# Side-chain replacements in a minibinder for a Riemerella DUF4469 protein

The target was a DUF4469 domain-containing protein from Riemerella, possibly just one domain of it.

Target sequence: MSVFSITDKATGKADGTLTKGKNAEIKGTYIKIDGDNPKNGIVFKNLDNQNEVKLAKDSIVINEPSRVLILVPSDLEAGNYELSITTQSSKGSILLKEPRTETLNTPITIV

Starting binder: SYKKKLKKILRKIMKKFKKKVAKLKKKAKKKGMTTKKLEKMGADVVDLAENDGMSPAEAEDYMNEVVAKFKQEIAAQ

The two are predicted to dock like this:
């Protein structure tokens, strides 16, 4: 599992700036959000106050092994975030017994 | 026959990728970096293209983006 990049679909920028209420595309390998564990999902952690916002399932618009398209919540507080993906996805069709988490190295700025 | 054609295309793409990675190995080593993660990502992209519906064009684009990002990481070190 590797998270390669994130692109703001409103601006085309891949520098970690994301626009509220618009789409963002995450590229990687084996990043499909899959499995029954409640930890699976995408989490925005606000770096100023440590609050975490887990993305609603309905805001995951495309969910493929190499590509995840999300809707950035329009009510997400602007600021600096750490984005992480937790999934039971693995190579092939085998789900992991325990989920794994990959944190995006690119700092996230919500605007 | 489709599967055989797909494997030939992906083999060519992987060969190009390996050449690009080989050129970066010396630069990466000088900066205390390794290409192991880059090589693994390339292999994983080929696997996704063979088994999970990624097109050969998408696979090539992914590999080029990964190489470009790694070049930027070397330059920033």

All structures and outcomes below are unverified predictions from a structural model, not measurements.

## The binder's second and third helices

Following V66M + K69D in helix 3 of the binder, the predicted complex was less stable than with the starting design. Neither binder could be placed reliably on the target, so there were no contacts to explain the difference. The starting design remained the running best.

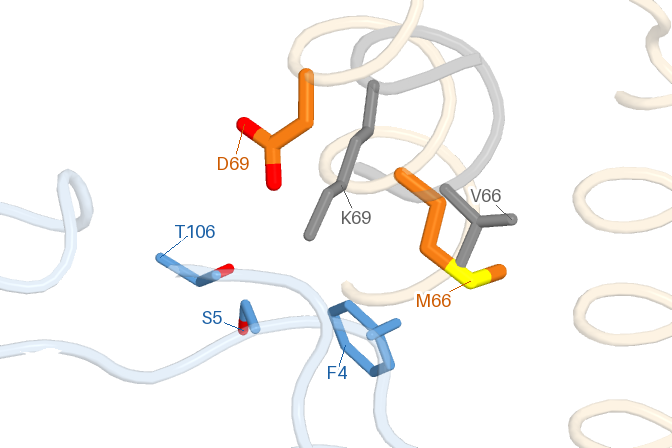
V66M + K69D near target F4, S5 and T106, with old side chains in gray, new ones in orange and target residues in blue. These views use one predicted model apiece and draw its polar contacts as dashes; the discussion ignores those that don't recur across predictions.

On a quick pass, D47Q in helix 2 seemed to hurt predicted binding. The replacement exchanged a negative charge for a longer, neutral amide, but the binding mode stayed unresolved and the cause was unclear.

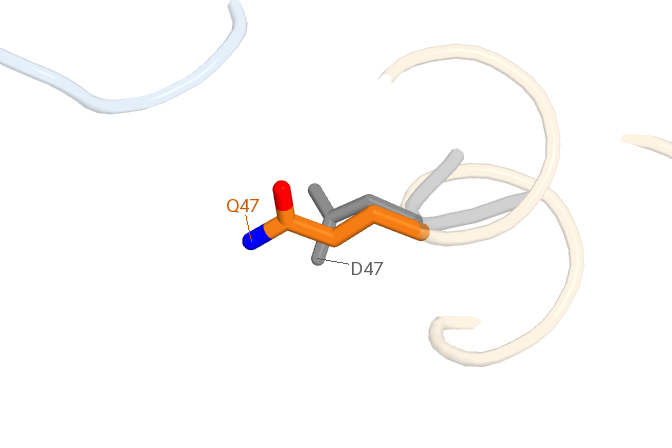
D47Q, with no target residue close enough to be drawn.

D44S + E58S was expected to lower affinity for the target. This mutant traded acids in helices 2 and 3 for small hydroxyl side chains. With no dependable arrangement of the two proteins, neither replacement could be singled out.

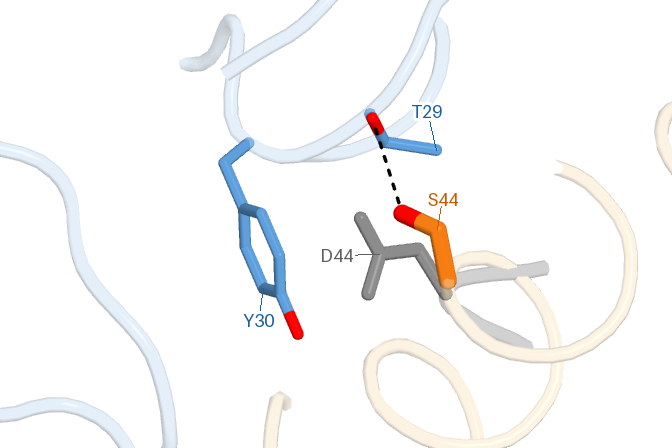
D44S near target T29 and Y30.

A look at V66H showed impaired binding in the model. A polar ring took the place of a small hydrophobic side chain in helix 3, and the binder still had no definite position on the target.

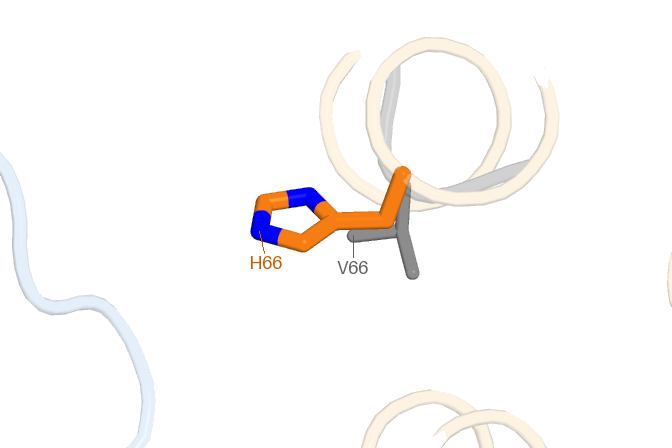
V66H, with no target residue within drawing range.

Assuming the binder acquired K69N, the complex was predicted to be less stable. Removing this positive charge from helix 3 did not produce a trustworthy interface, and the starting design stayed the running best.

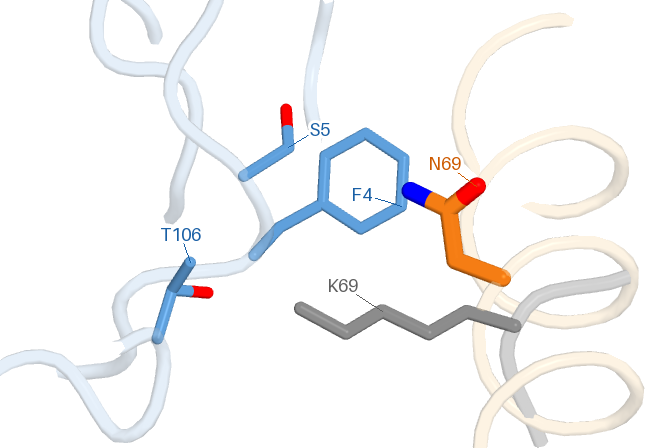
K69N near target F4, S5 and T106.

Following K69D alone, the modelled complex was more stable. The binder now settled into a defined position, where its D69 formed a salt bridge with target K27, hydrogen-bonded to target S5, and rested against S5 and A14. The original lysine would probably have been repelled by K27. Since neutral asparagine had not helped, the negative charge itself seemed to matter.

The first mutant had carried the same aspartate together with V66M, so the methionine had apparently cancelled the benefit. K69D was carried forward as the running best.

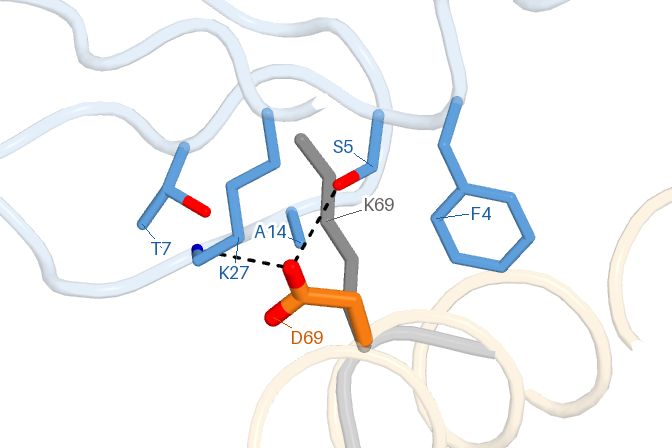
K69D with target F4, S5, T7, A14 and K27, the old binder overlaid on the new complex.

## Around the target's F4, T29 and Y30

At first pass, D44E seemed neutral for predicted binding. Binder D44, in helix 2, had lain against target T29 and hydrogen-bonded to it. The longer glutamate kept both interactions and reached target S2 for another hydrogen bond, while binder M41 also came into contact with T29. These additions brought no clear gain, suggesting that either acid served here, and the running best kept D44.

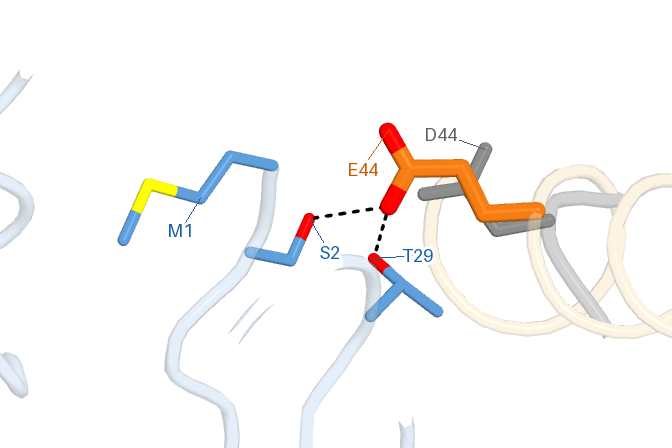
D44E beside target M1, S2 and T29.

D47Y + Y62D was expected to lower affinity sharply. In the running best, binder D47 hydrogen-bonded to target Y30 and paired with the positive charge of target K91. Binder Y62, in helix 3, lay across target K27, S66 and R67 and hydrogen-bonded to the backbone of G28 and S66.

The mutant no longer docked convincingly. Tyrosine at 47 could not form a salt bridge, and aspartate at 62, although suited in charge to the nearby basic residues, lacked the ring's reach and surface. Either loss could have been responsible.

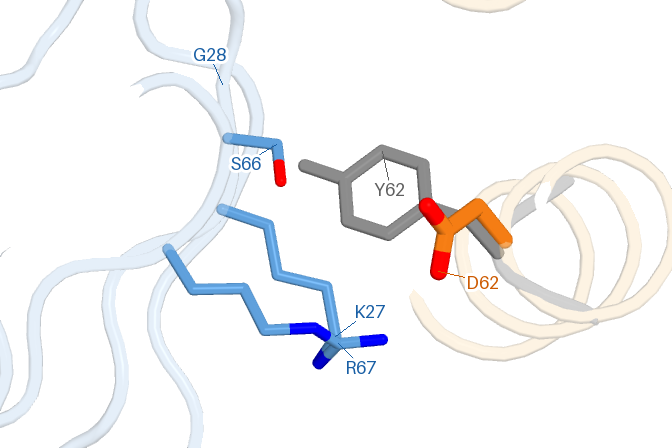
Y62D with target K27, G28, S66 and R67, the mutant overlaid on the earlier complex.

N51D, examined next, impaired modelled binding. Binder N51 in helix 2 had only grazed target K91. An acid there might have attracted the lysine, yet the binder's placement became uncertain. The contacts did not explain this, though repulsion from the binder's own D47, one helical turn away, was a possibility.

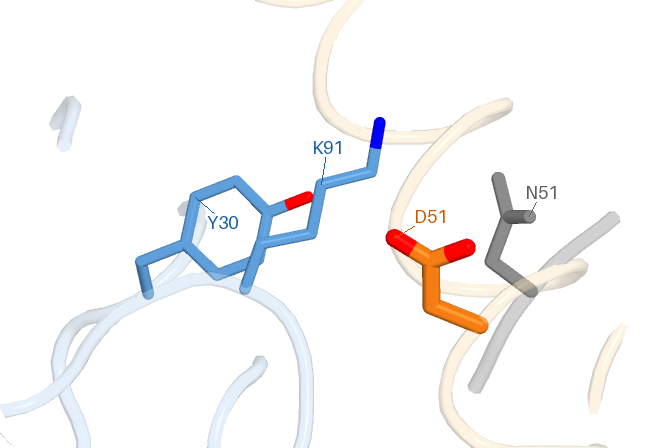
N51D near target Y30 and K91.

With D47V in the binder, the complex was predicted to be less stable. Valine could make neither the hydrogen bond to target Y30 nor the salt bridge to target K91, and no clear binding mode survived. This single replacement suggested that the aspartate's polar interactions mattered, in keeping with the earlier results for glutamine and for the mutant containing tyrosine here.

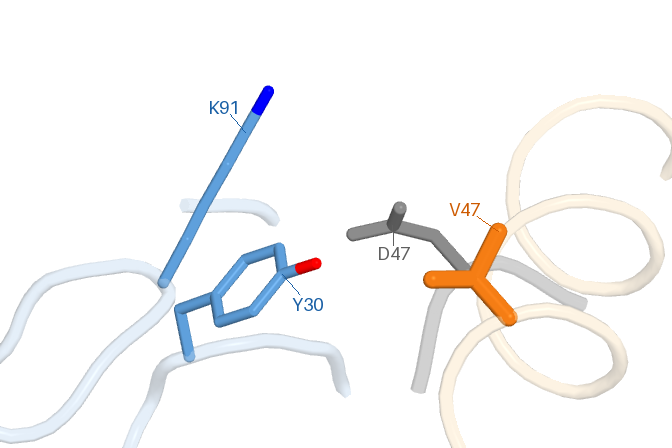
D47V near target Y30 and K91.

Following K37Q + Q72K, the computed complex was far less stable. Binder K37 in helix 2 had leaned on target F4 and hydrogen-bonded to the backbone of target V3. Binder Q72 in helix 3 had sat against target A14 and hydrogen-bonded to its backbone.

The mutant could not be positioned with any certainty. Backbone hydrogen bonds depend on side-chain length and direction, so exchanging one long polar residue for another may have disrupted either site. The two effects were not separated.

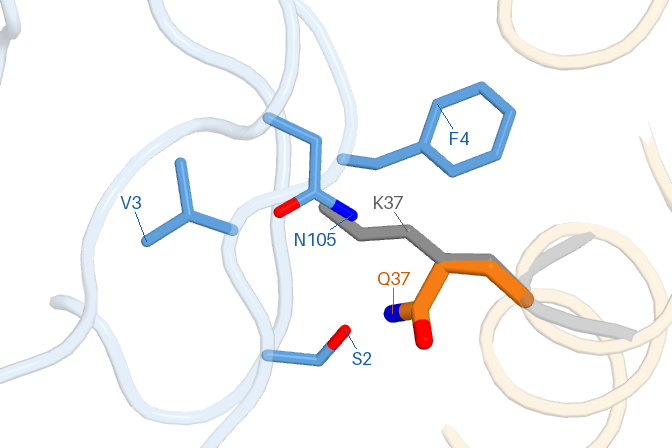
K37Q with target S2, V3, F4 and N105, the mutant overlaid on the earlier complex.

A quick check of M41L suggested no real change in predicted binding. Binder M41 in helix 2 had covered target F4 and G28, and leucine did the same while adding T29. Elsewhere, binder V66 gained contact with target K27 and binder L48 lost contact with T29. The site appeared to accept either hydrophobic side chain, and M41 was retained.

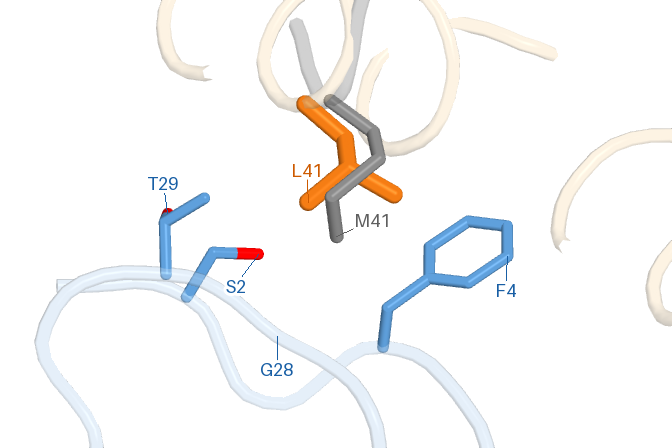
M41L among target S2, F4, G28 and T29.

D44E + L48P was expected to reduce affinity greatly. Binder L48 had nestled against target T29 and Y30, one turn from the hydrogen bond between binder D44 and T29, and the mutant gave no reliable interface. Because D44E alone had been neutral, proline was the likely cause. It removes most of leucine's hydrophobic reach and, lacking a backbone NH, may also have bent helix 2. The K69D design remained the running best.

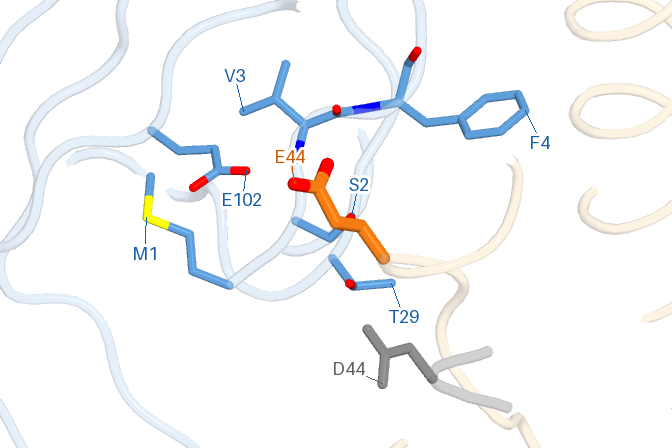
D44E with target M1, S2, V3, F4, T29 and E102, the mutant overlaid on the earlier complex.

## Helix 3 and the target's S5, A14 and K27

A look at A68D + E73M showed greatly improved binding in the model. Binder position 68 made no persistent target contact as either alanine or aspartate. Binder E73 had hydrogen-bonded to target T106, whereas methionine gave up that bond and only brushed F4, S5, A14 and T106.

Other contacts shifted too. Binder E65 gained a salt bridge with target K27, binder A76 met target D15, and binder M41 picked up target T29 as L48 let go of it. Methionine may have suited the partly nonpolar surface near F4 better than a charged group, or the pair may have reseated helix 3. The light direct contacts did not account for so large a gain, and neither replacement was tested alone. Both joined K69D in the new running best.

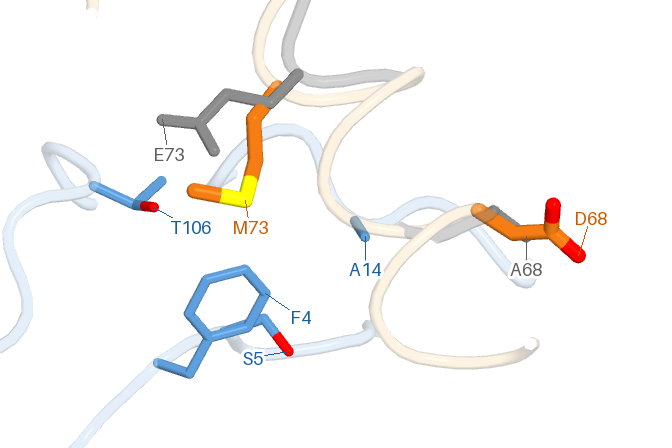
A68D + E73M with target F4, S5, A14 and T106.

Assuming this binder acquired D69G + M73Q, the complex was predicted to be far less stable. Glycine removed the side chain that linked binder position 69 to target K27, S5 and A14, and may have loosened the helix. Glutamine put a polar group where M73 had skimmed the target. The binding mode became indeterminate. Loss of D69 was a plausible cause given its earlier effect, but M73Q could have contributed.

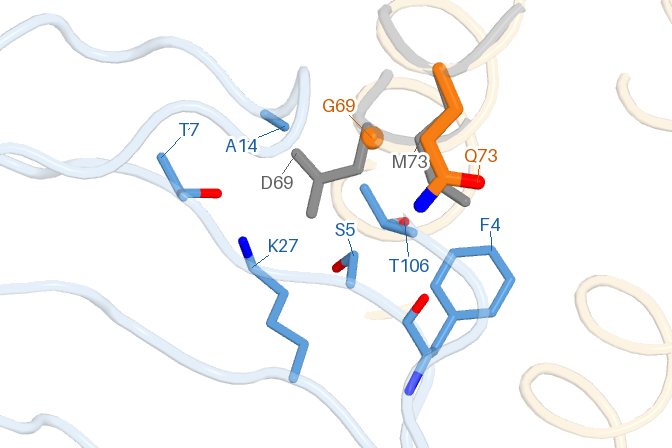
D69G + M73Q with target F4, S5, T7, A14, K27 and T106, the mutant overlaid on the earlier complex.

Following D69A + Q72A, the modelled complex was much less stable. Besides the interactions of D69, this mutant gave up binder Q72, which lay along target K13 and A14 and hydrogen-bonded to the A14 backbone. No credible docking remained. Alanine favors helices, so missing side-chain interactions seemed a likelier explanation than a weakened helix, although each position's share was unknown.

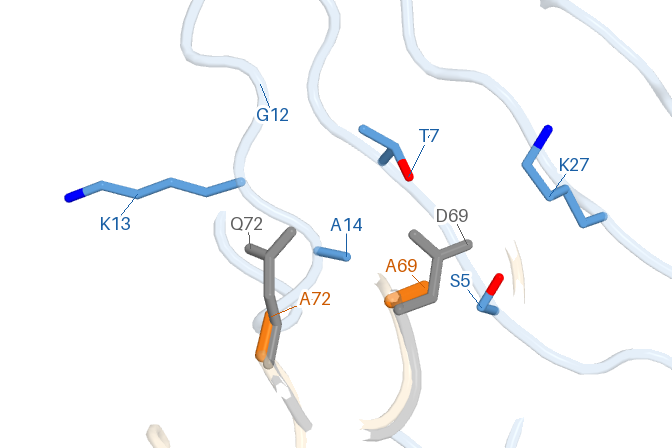
D69A + Q72A near target S5, T7, G12, K13, A14 and K27.

On a quick pass, V66M + D69K seemed to hurt predicted binding severely, and the model again failed to settle on an interface. Binder V66 had fitted against target F4 and K27, where a longer methionine may have been crowded. Lysine at 69 replaced the salt bridge partner of target K27 with a like charge. Both readings agreed with earlier mutants, but this pair did not show which mattered more.

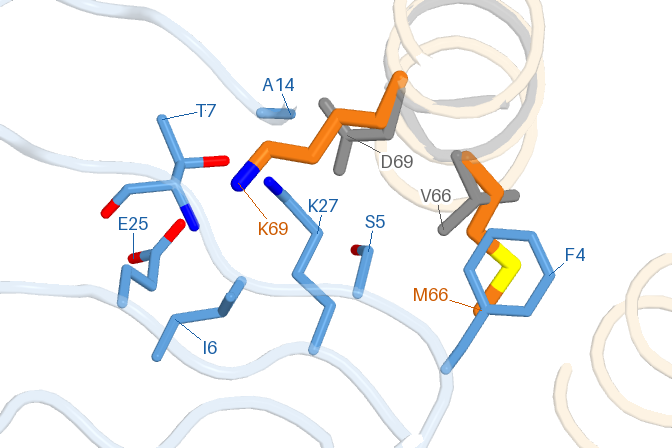
V66M + D69K with target F4, S5, I6, T7, A14, E25 and K27, the mutant overlaid on the earlier complex.

## What the target wants from a binder

The best design overall carried A68D + K69D + E73M. It was predicted to bind far better than the starting design, through a well-defined interface on helices 2 and 3.

Final binder: SYKKKLKKILRKIMKKFKKKVAKLKKKAKKKGMTTKKLEKMGADVVDLAENDGMSPAEAEDYMNEVVDDFKQMIAAQ

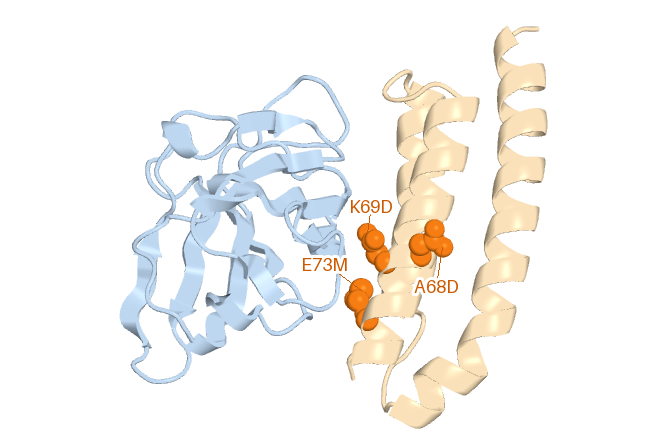
The final complex, with the target in pale blue, the binder in pale orange and side chains that differ from the start as orange spheres.

The predictions favored acids facing the target's lysines. The clearest case was binder D69, which paired with target K27 and hydrogen-bonded to S5. Binder D47 similarly engaged target K91 and Y30. Binder E65 bridged to target K27 and R67, though it also sat near the like-charged E25 and was never varied.

They also favored nonpolar cover for target F4, supplied by binder L38, M41, V66, F70 and the stem of K37, whose tip ended up hydrogen-bonded to target N105. Position 41 accepted methionine or leucine, while compact valine fared better at 66 than methionine or histidine. Near target T29 and Y30, the model supported either acid at binder position 44 and keeping L48.

Binder Y62 and Q72 combined surface contact with hydrogen bonds to the target backbone. These two and K37 looked worth preserving, although each was replaced only alongside another residue. D68 and M73 were likewise supported only as a pair.

The predictions argued against neutral or positive residues at binder position 69, loss of the acid at 47, an added aspartate at 51, larger side chains at 66, and proline at 48 within helix 2.